# An antibody Fv at the surface of a Cupriavidus cupin

The target was a cupin from Cupriavidus, possibly one domain of it: MMEDVEKLTILRGEDLSWESDGRRGFFEYCDLGMRKATSGRYLVHLIRATASMESPIGGHRHIVDLQVVYMLKGWMKLWHEGHGEVTLKAGDCMYQPGGLTHGALDWSADFECLEVISPGNFSTLESETEAA

The starting antibody Fv was: VH: EVQLQQSGPDLVKPGASVKISCKTSGYTFDDYDIHWVKQSHGKSLEWIGGILPILERTSYNQKFKDKATMTVDKSSSTGYMELRSLTSEDSAVYYCTRAAFDSKGGTSSDYWGQGTLVTVSS VL: DIQMTQTTSSLSASLGDRVTITCSASQGISKFVNWYQQKPDGTVKLLIYYASNLYSGVPSRFSGSGSGTDYSLTISNLEPEDIATYYCQQSFYYPFTFGGGTKLEIK

The site included the strand around Arg61, the turn from Glu81 to Glu85, the loop around Gly98 and the tail from Leu125 onward. Antibody residues carry H: for heavy chain or L: for light chain, target residues have no prefix, and numbering runs sequentially along each chain. Every structure here, and every gain, loss or tie, was a computational estimate rather than a measurement.

## CDR-H2 and the Glu81 turn

With the starting design as the current lead, the first candidate changed H:isoleucine 54 to leucine, H:leucine 55 to methionine and L:tyrosine 94 to histidine. The modelled interaction got much weaker. H:Ile54 had only grazed the target, but H:Leu55 had rested against Ile63 and Gly98, and L:Tyr94 had hydrogen-bonded to Glu81 and Gly82. No reliable complex emerged, so the new contacts were unknown.

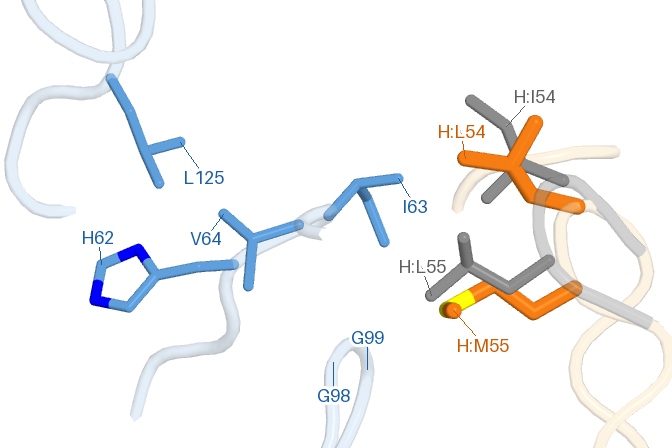
H:leucine 55 to methionine and H:isoleucine 54 to leucine near Ile63, Gly98 and Leu125, with old side chains gray, new ones orange and target residues blue. The close-ups each come from a single predicted structure, whose polar contacts are dashed; the text follows the consensus of the predictions, so the two can differ.

Next came H:arginine 57 to valine, L:tyrosine 94 to arginine and L:phenylalanine 96 to isoleucine, computed to be highly unfavorable. Again the binder could not be placed with confidence. Valine has no side-chain donor to replace H:Arg57's hydrogen bond to the Gly98 backbone, and both rings that had covered Gly82 were gone.

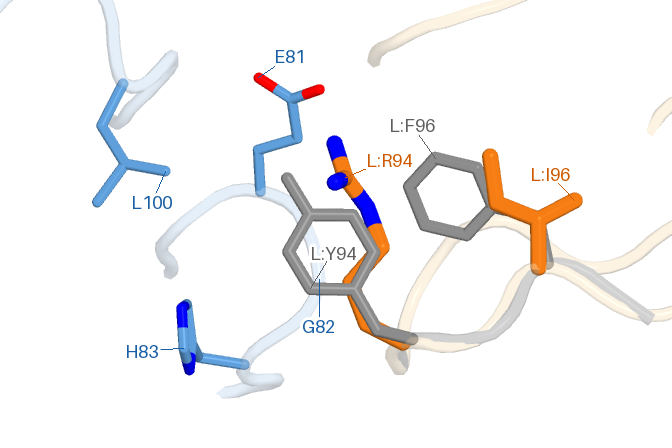
L:tyrosine 94 to arginine and L:phenylalanine 96 to isoleucine, laid onto the earlier pose near Glu81 and Gly82.

## CDR-H3 and the tail

Changing H:aspartate 102 to serine, H:serine 103 to threonine and H:glycine 106 to asparagine was predicted to boost binding. The backbone of H:Ser102 gained a hydrogen bond to Thr129. H:Thr103 kept the backbone bond to Gly59, added one to Ser127 and touched Glu130, while H:Asn106 made no lasting contact. Shedding a negative charge near the glutamate-rich tail may have helped, although the light chain lost contacts at the tail's tip. This candidate became the current lead.

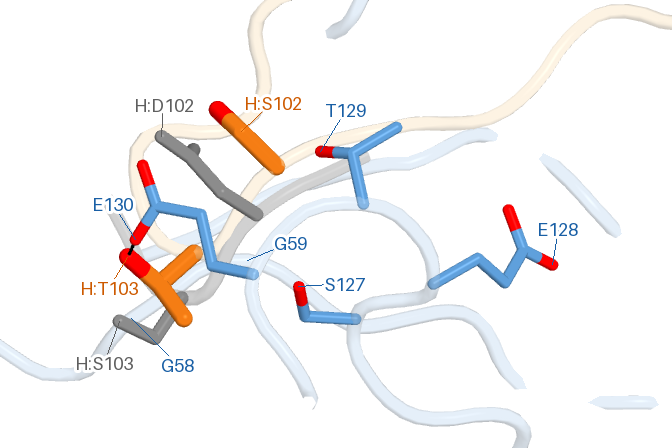
H:serine 103 to threonine and H:aspartate 102 to serine beside Gly59, Ser127, Thr129 and Glu130.

## Around the rim of the site

A candidate with H:tyrosine 32 to phenylalanine, H:arginine 57 to threonine and L:tyrosine 93 to tryptophan was expected to hurt badly. The original residues had met Glu128, the Gly98 loop, and His83 and Gly84, respectively. Keeping both aromatic positions aromatic was not enough for a credible complex, perhaps because threonine lacked arginine's reach.

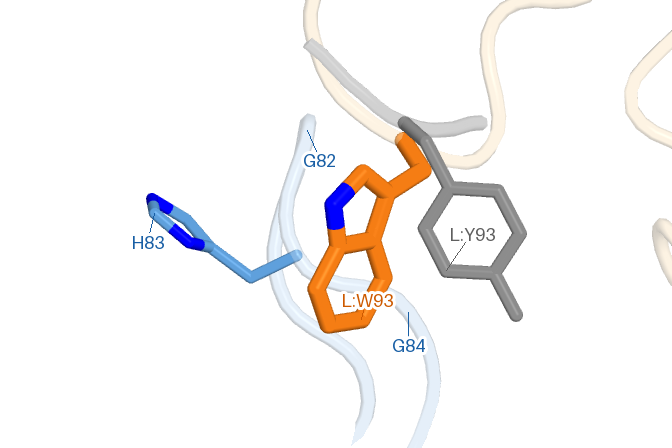
L:tyrosine 93 to tryptophan beside Gly82, His83 and Gly84.

The modelled interaction also got weaker with H:aspartate 33 to asparagine, H:glycine 105 to leucine and L:asparagine 53 to glycine. H:Leu105 found new contacts, including Pro56 and Trp79, and L:53 stayed clear of the target. But neutral H:Asn33 gave up the salt bridge to Arg61, and H:Thr103 lost its bond to Gly59. Those losses plausibly outweighed both the added packing and the relief of repulsion from Glu81.

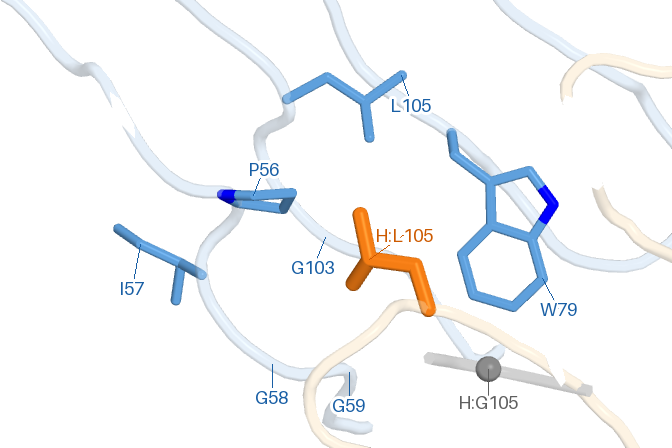
H:glycine 105 to leucine among the target's Pro56, Gly58, Trp79 and Leu105.

Replacing H:arginine 57 with lysine, H:phenylalanine 101 with lysine and L:tyrosine 55 with glutamine was predicted to diminish binding. H:Phe101 had nestled between Gly59, His60, Arg61, Thr101 and the tail, with its backbone bonded to that tail. Lysine there formed a salt bridge to Glu81, but lost most of those contacts and put positive charge near Arg61. H:Lys57 failed to keep the Gly98 bond, and L:55 made no persistent contact either way.

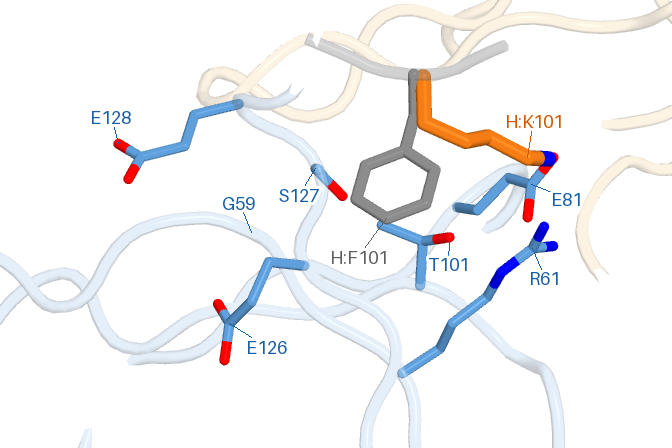
H:phenylalanine 101 to lysine among Arg61, Glu81, Thr101 and Ser127.

The combination of H:leucine 52 to aspartate, H:arginine 57 to threonine and L:phenylalanine 92 to glutamate was predicted to be severely damaging. It yielded no dependable structure. H:Leu52 had lain against Arg61 and Gly99, and L:Phe92 against Gly84 and Glu85. Charges at such packed positions may be costly, especially an acid next to Glu85, and the arginine facing Gly98 was missing too.

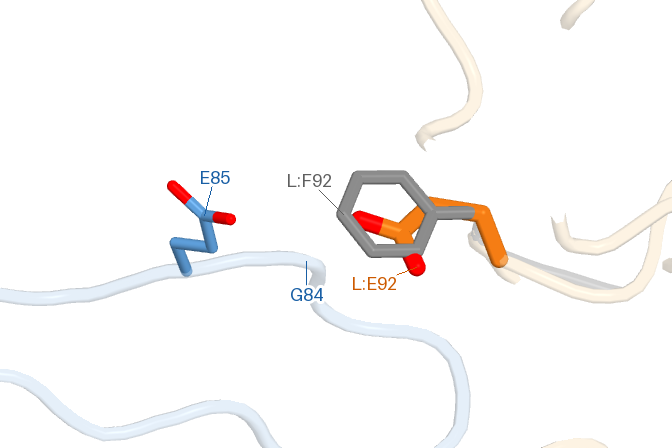
L:phenylalanine 92 to glutamate, laid onto the earlier pose beside Gly84 and Glu85.

## The rings facing Arg61, the tail and the turn

With H:tyrosine 32 to threonine, H:phenylalanine 101 to glycine and L:tyrosine 94 to tryptophan, the modelled interaction weakened sharply. No convincing arrangement was found. Glycine presumably left the space beside Arg61 empty, while the tyrosines that had met Glu128 and the Glu81 turn changed size at the same time.

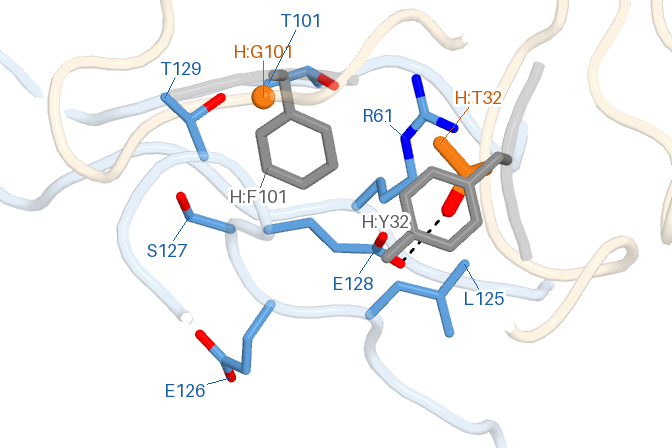
H:phenylalanine 101 to glycine and H:tyrosine 32 to threonine near Arg61, Thr101 and Glu128.

Another candidate took H:arginine 57 to glycine, L:tyrosine 94 to arginine and L:phenylalanine 96 to leucine, and was computed to be very unfavorable. Its placement was also uncertain. Arginine might seem a natural partner for Glu81, but it had now twice failed to rescue a design lacking both H:Arg57 and the rings against Glu81 and Gly82.

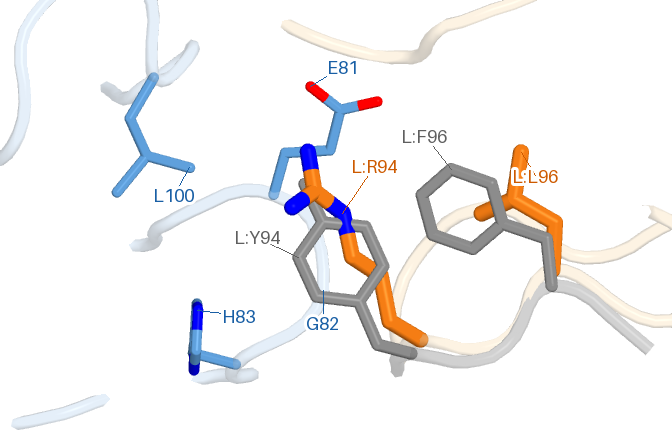
L:tyrosine 94 to arginine and L:phenylalanine 96 to leucine by Glu81, Gly82 and His83.

A steep drop in binding was predicted for H:aspartate 31 to phenylalanine, H:tyrosine 32 to leucine and H:phenylalanine 101 to asparagine. H:Phe31 still met Leu125, but H:Leu32 only brushed Glu128. H:Asn101 hydrogen-bonded to Thr101 while surrendering the ring's other contacts, suggesting that a small polar group was a poor substitute for broad packing.

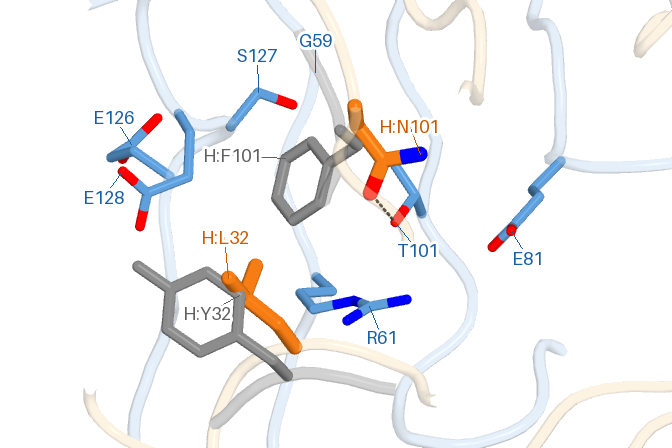
H:phenylalanine 101 to asparagine and H:tyrosine 32 to leucine near Arg61, Thr101 and Glu128.

Changing H:arginine 57 to tryptophan, L:tyrosine 49 to threonine and L:tyrosine 93 to leucine was expected to hurt greatly. H:Trp57 still touched Leu100 but lost the Gly98 bond, so bulk apparently could not stand in for arginine. L:Thr49 no longer reached Thr129, and L:Leu93 kept His83 but let go of Gly84.

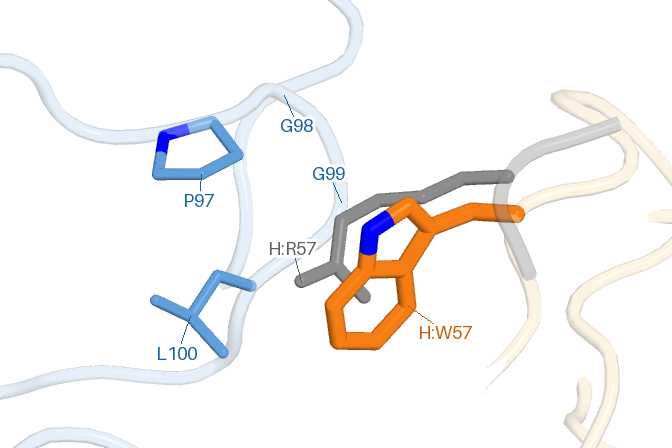
H:arginine 57 to tryptophan beside Gly98, Gly99 and Leu100.

The replacements H:phenylalanine 101 to glutamate, H:threonine 103 to serine and L:asparagine 53 to lysine made the modelled interaction far weaker. H:Glu101 formed a salt bridge with Arg61, but sat near Glu81 and lost much of the ring's packing. With opposite target charges so close together, either charge at H:101 evidently met a repelling neighbor. H:Ser103 kept only its Gly59 bond, and L:Lys53 found no partner.

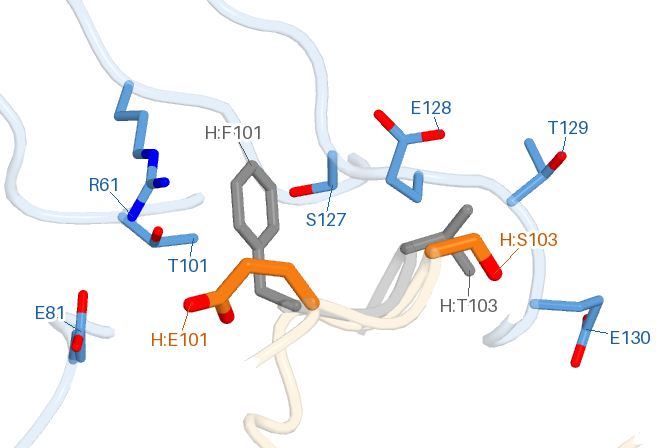
H:phenylalanine 101 to glutamate and H:threonine 103 to serine near Arg61, Glu81 and Ser127.

## The edges near Leu125 and Glu85

A candidate carrying H:aspartate 31 to asparagine, H:glutamate 56 to aspartate and H:threonine 103 to serine was predicted to be tolerated, about level with the current lead, which stayed in place. H:Asn31 still lay against Leu125, and H:56 remained off the target. H:Ser103 lost the Glu130 contact but held its backbone bonds to Gly59 and Ser127, so threonine's methyl group seemed dispensable here.

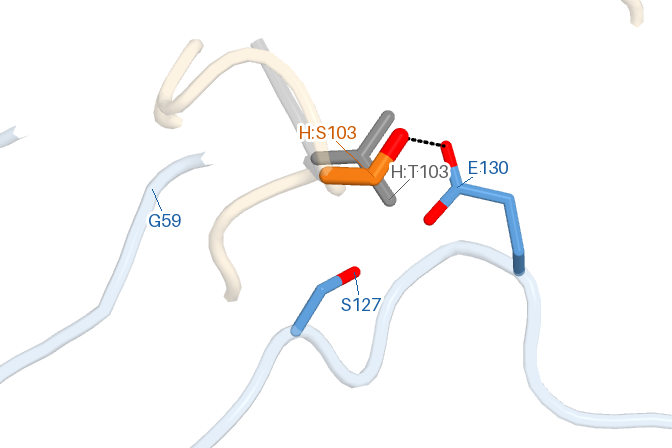
H:threonine 103 to serine beside Gly59, Ser127 and Glu130.

Taking H:tyrosine 32 to valine, L:phenylalanine 92 to aspartate and L:phenylalanine 96 to glycine was computed to be strongly unfavorable. There was no trustworthy complex to inspect. The replacements removed rings from Glu128 and from both sides of the Glu81 turn, and once more put an acid where Glu85 might repel it.

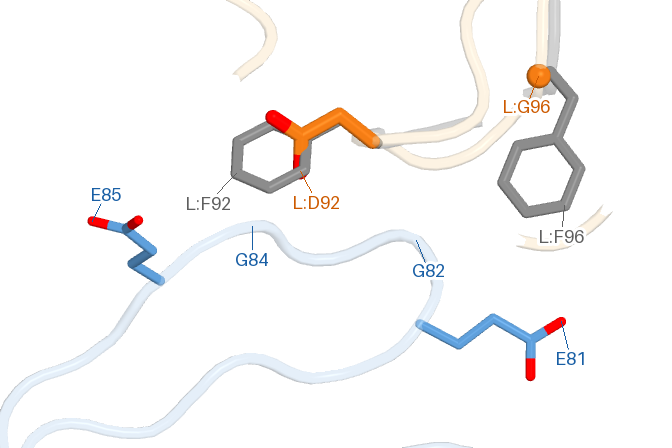
L:phenylalanine 92 to aspartate and L:phenylalanine 96 to glycine, laid onto the earlier pose near Glu81, Gly84 and Glu85.

The set of H:aspartate 31 to asparagine, L:serine 30 to arginine and L:phenylalanine 32 to valine was predicted to be advantageous. Where serine had hardly reached Glu85, L:Arg30 formed a salt bridge, despite the like charge of Lys77 nearby. H:Asn31 kept Leu125, and L:Val32 gave up the contact with Trp79. The salt bridge was the likeliest source of the gain, though it was not tested alone. This candidate took over as the current lead.

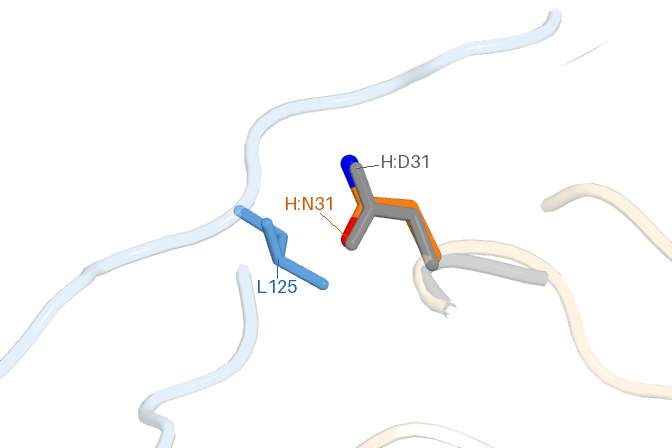
H:aspartate 31 to asparagine beside Leu125.

## The Ile63 patch and the CDR-H3 flank

With H:leucine 55 to arginine, H:alanine 100 to asparagine and H:lysine 104 to valine, binding was predicted to diminish greatly. Yet H:Arg55, though it left Gly98, kept Ile63 and gained a hydrogen bond to the Val64 backbone and a salt bridge to Asp65. The other two positions only skimmed the target, before and after. The contacts did not explain this result.

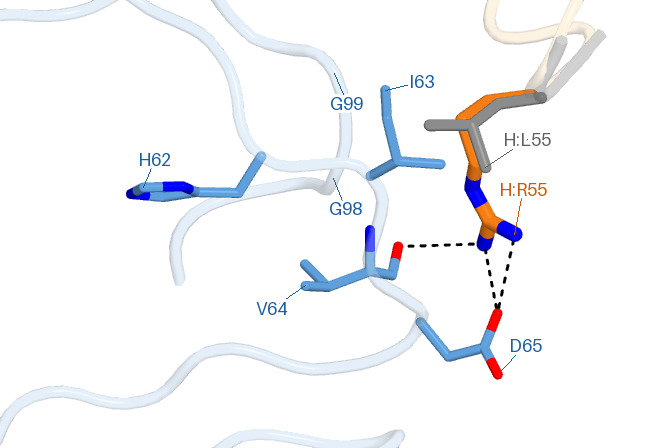
H:leucine 55 to arginine near Ile63, Val64, Asp65 and Gly98.

Changing H:threonine 103 to glutamate, H:threonine 107 to leucine and L:arginine 30 back to serine was expected to hurt. H:Glu103 kept its backbone bonds but lost contact with Glu130. H:Leu107 still touched Glu81, without threonine's hydrogen bond, and L:Ser30 lost the Glu85 salt bridge. That fitted a useful role for polar partners to these glutamates, without showing which mattered more.

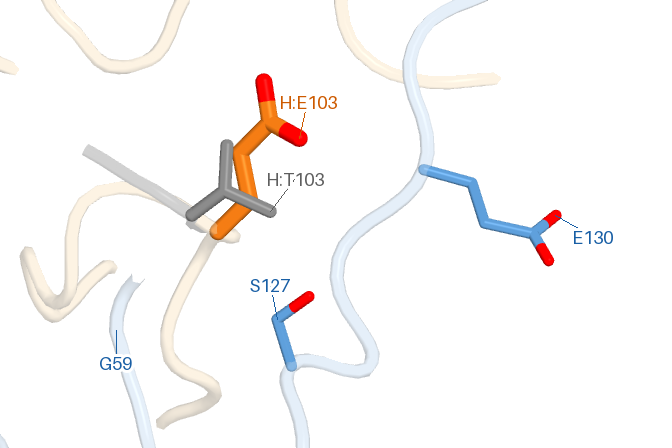
H:threonine 103 to glutamate beside Gly59, Ser127 and Glu130.

## The whole interface

The best design overall carried H:Asn31, H:Ser102, H:Thr103, H:Asn106, L:Arg30 and L:Val32. It was predicted to bind far better than the start, with a confidently modelled interface.

Its sequence was: VH: EVQLQQSGPDLVKPGASVKISCKTSGYTFDNYDIHWVKQSHGKSLEWIGGILPILERTSYNQKFKDKATMTVDKSSSTGYMELRSLTSEDSAVYYCTRAAFSTKGNTSSDYWGQGTLVTVSS VL: DIQMTQTTSSLSASLGDRVTITCSASQGIRKVVNWYQQKPDGTVKLLIYYASNLYSGVPSRFSGSGSGTDYSLTISNLEPEDIATYYCQQSFYYPFTFGGGTKLEIK

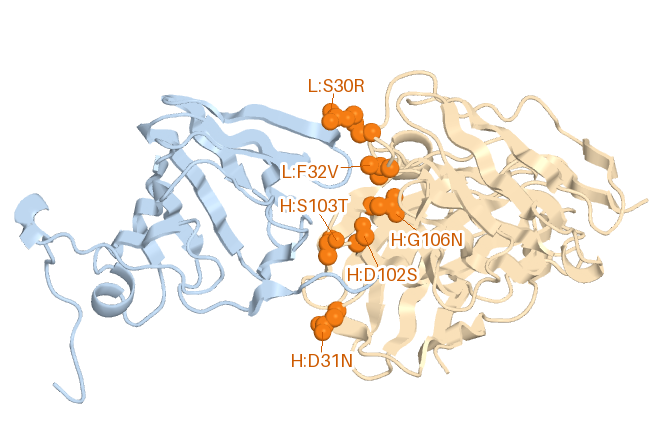
The whole final complex, with the target pale blue, the binder pale orange and side chains that differ from the start as orange spheres.

Because replacements always came in groups, the lessons for single positions remained inferences. The predictions favored a large, uncharged ring at H:101 between Arg61 and the tail, aspartate at H:33 opposite Arg61, and arginine at H:57 reaching the Gly98 backbone. They favored keeping the leucines at H:52 and H:55, the tyrosines at H:32 and L:49, and the aromatic set of L:Phe92, L:Tyr93, L:Tyr94 and L:Phe96 around the Glu81 turn.

Toward the edges, they favored small hydroxyl-bearing residues at H:102 and H:103, threonine at H:107 for Glu81, and arginine at L:30 for Glu85. The choices to avoid, by these predictions, were charged or small residues at H:101, acids at L:92, and trading established packing or hydrogen bonds for a new salt bridge.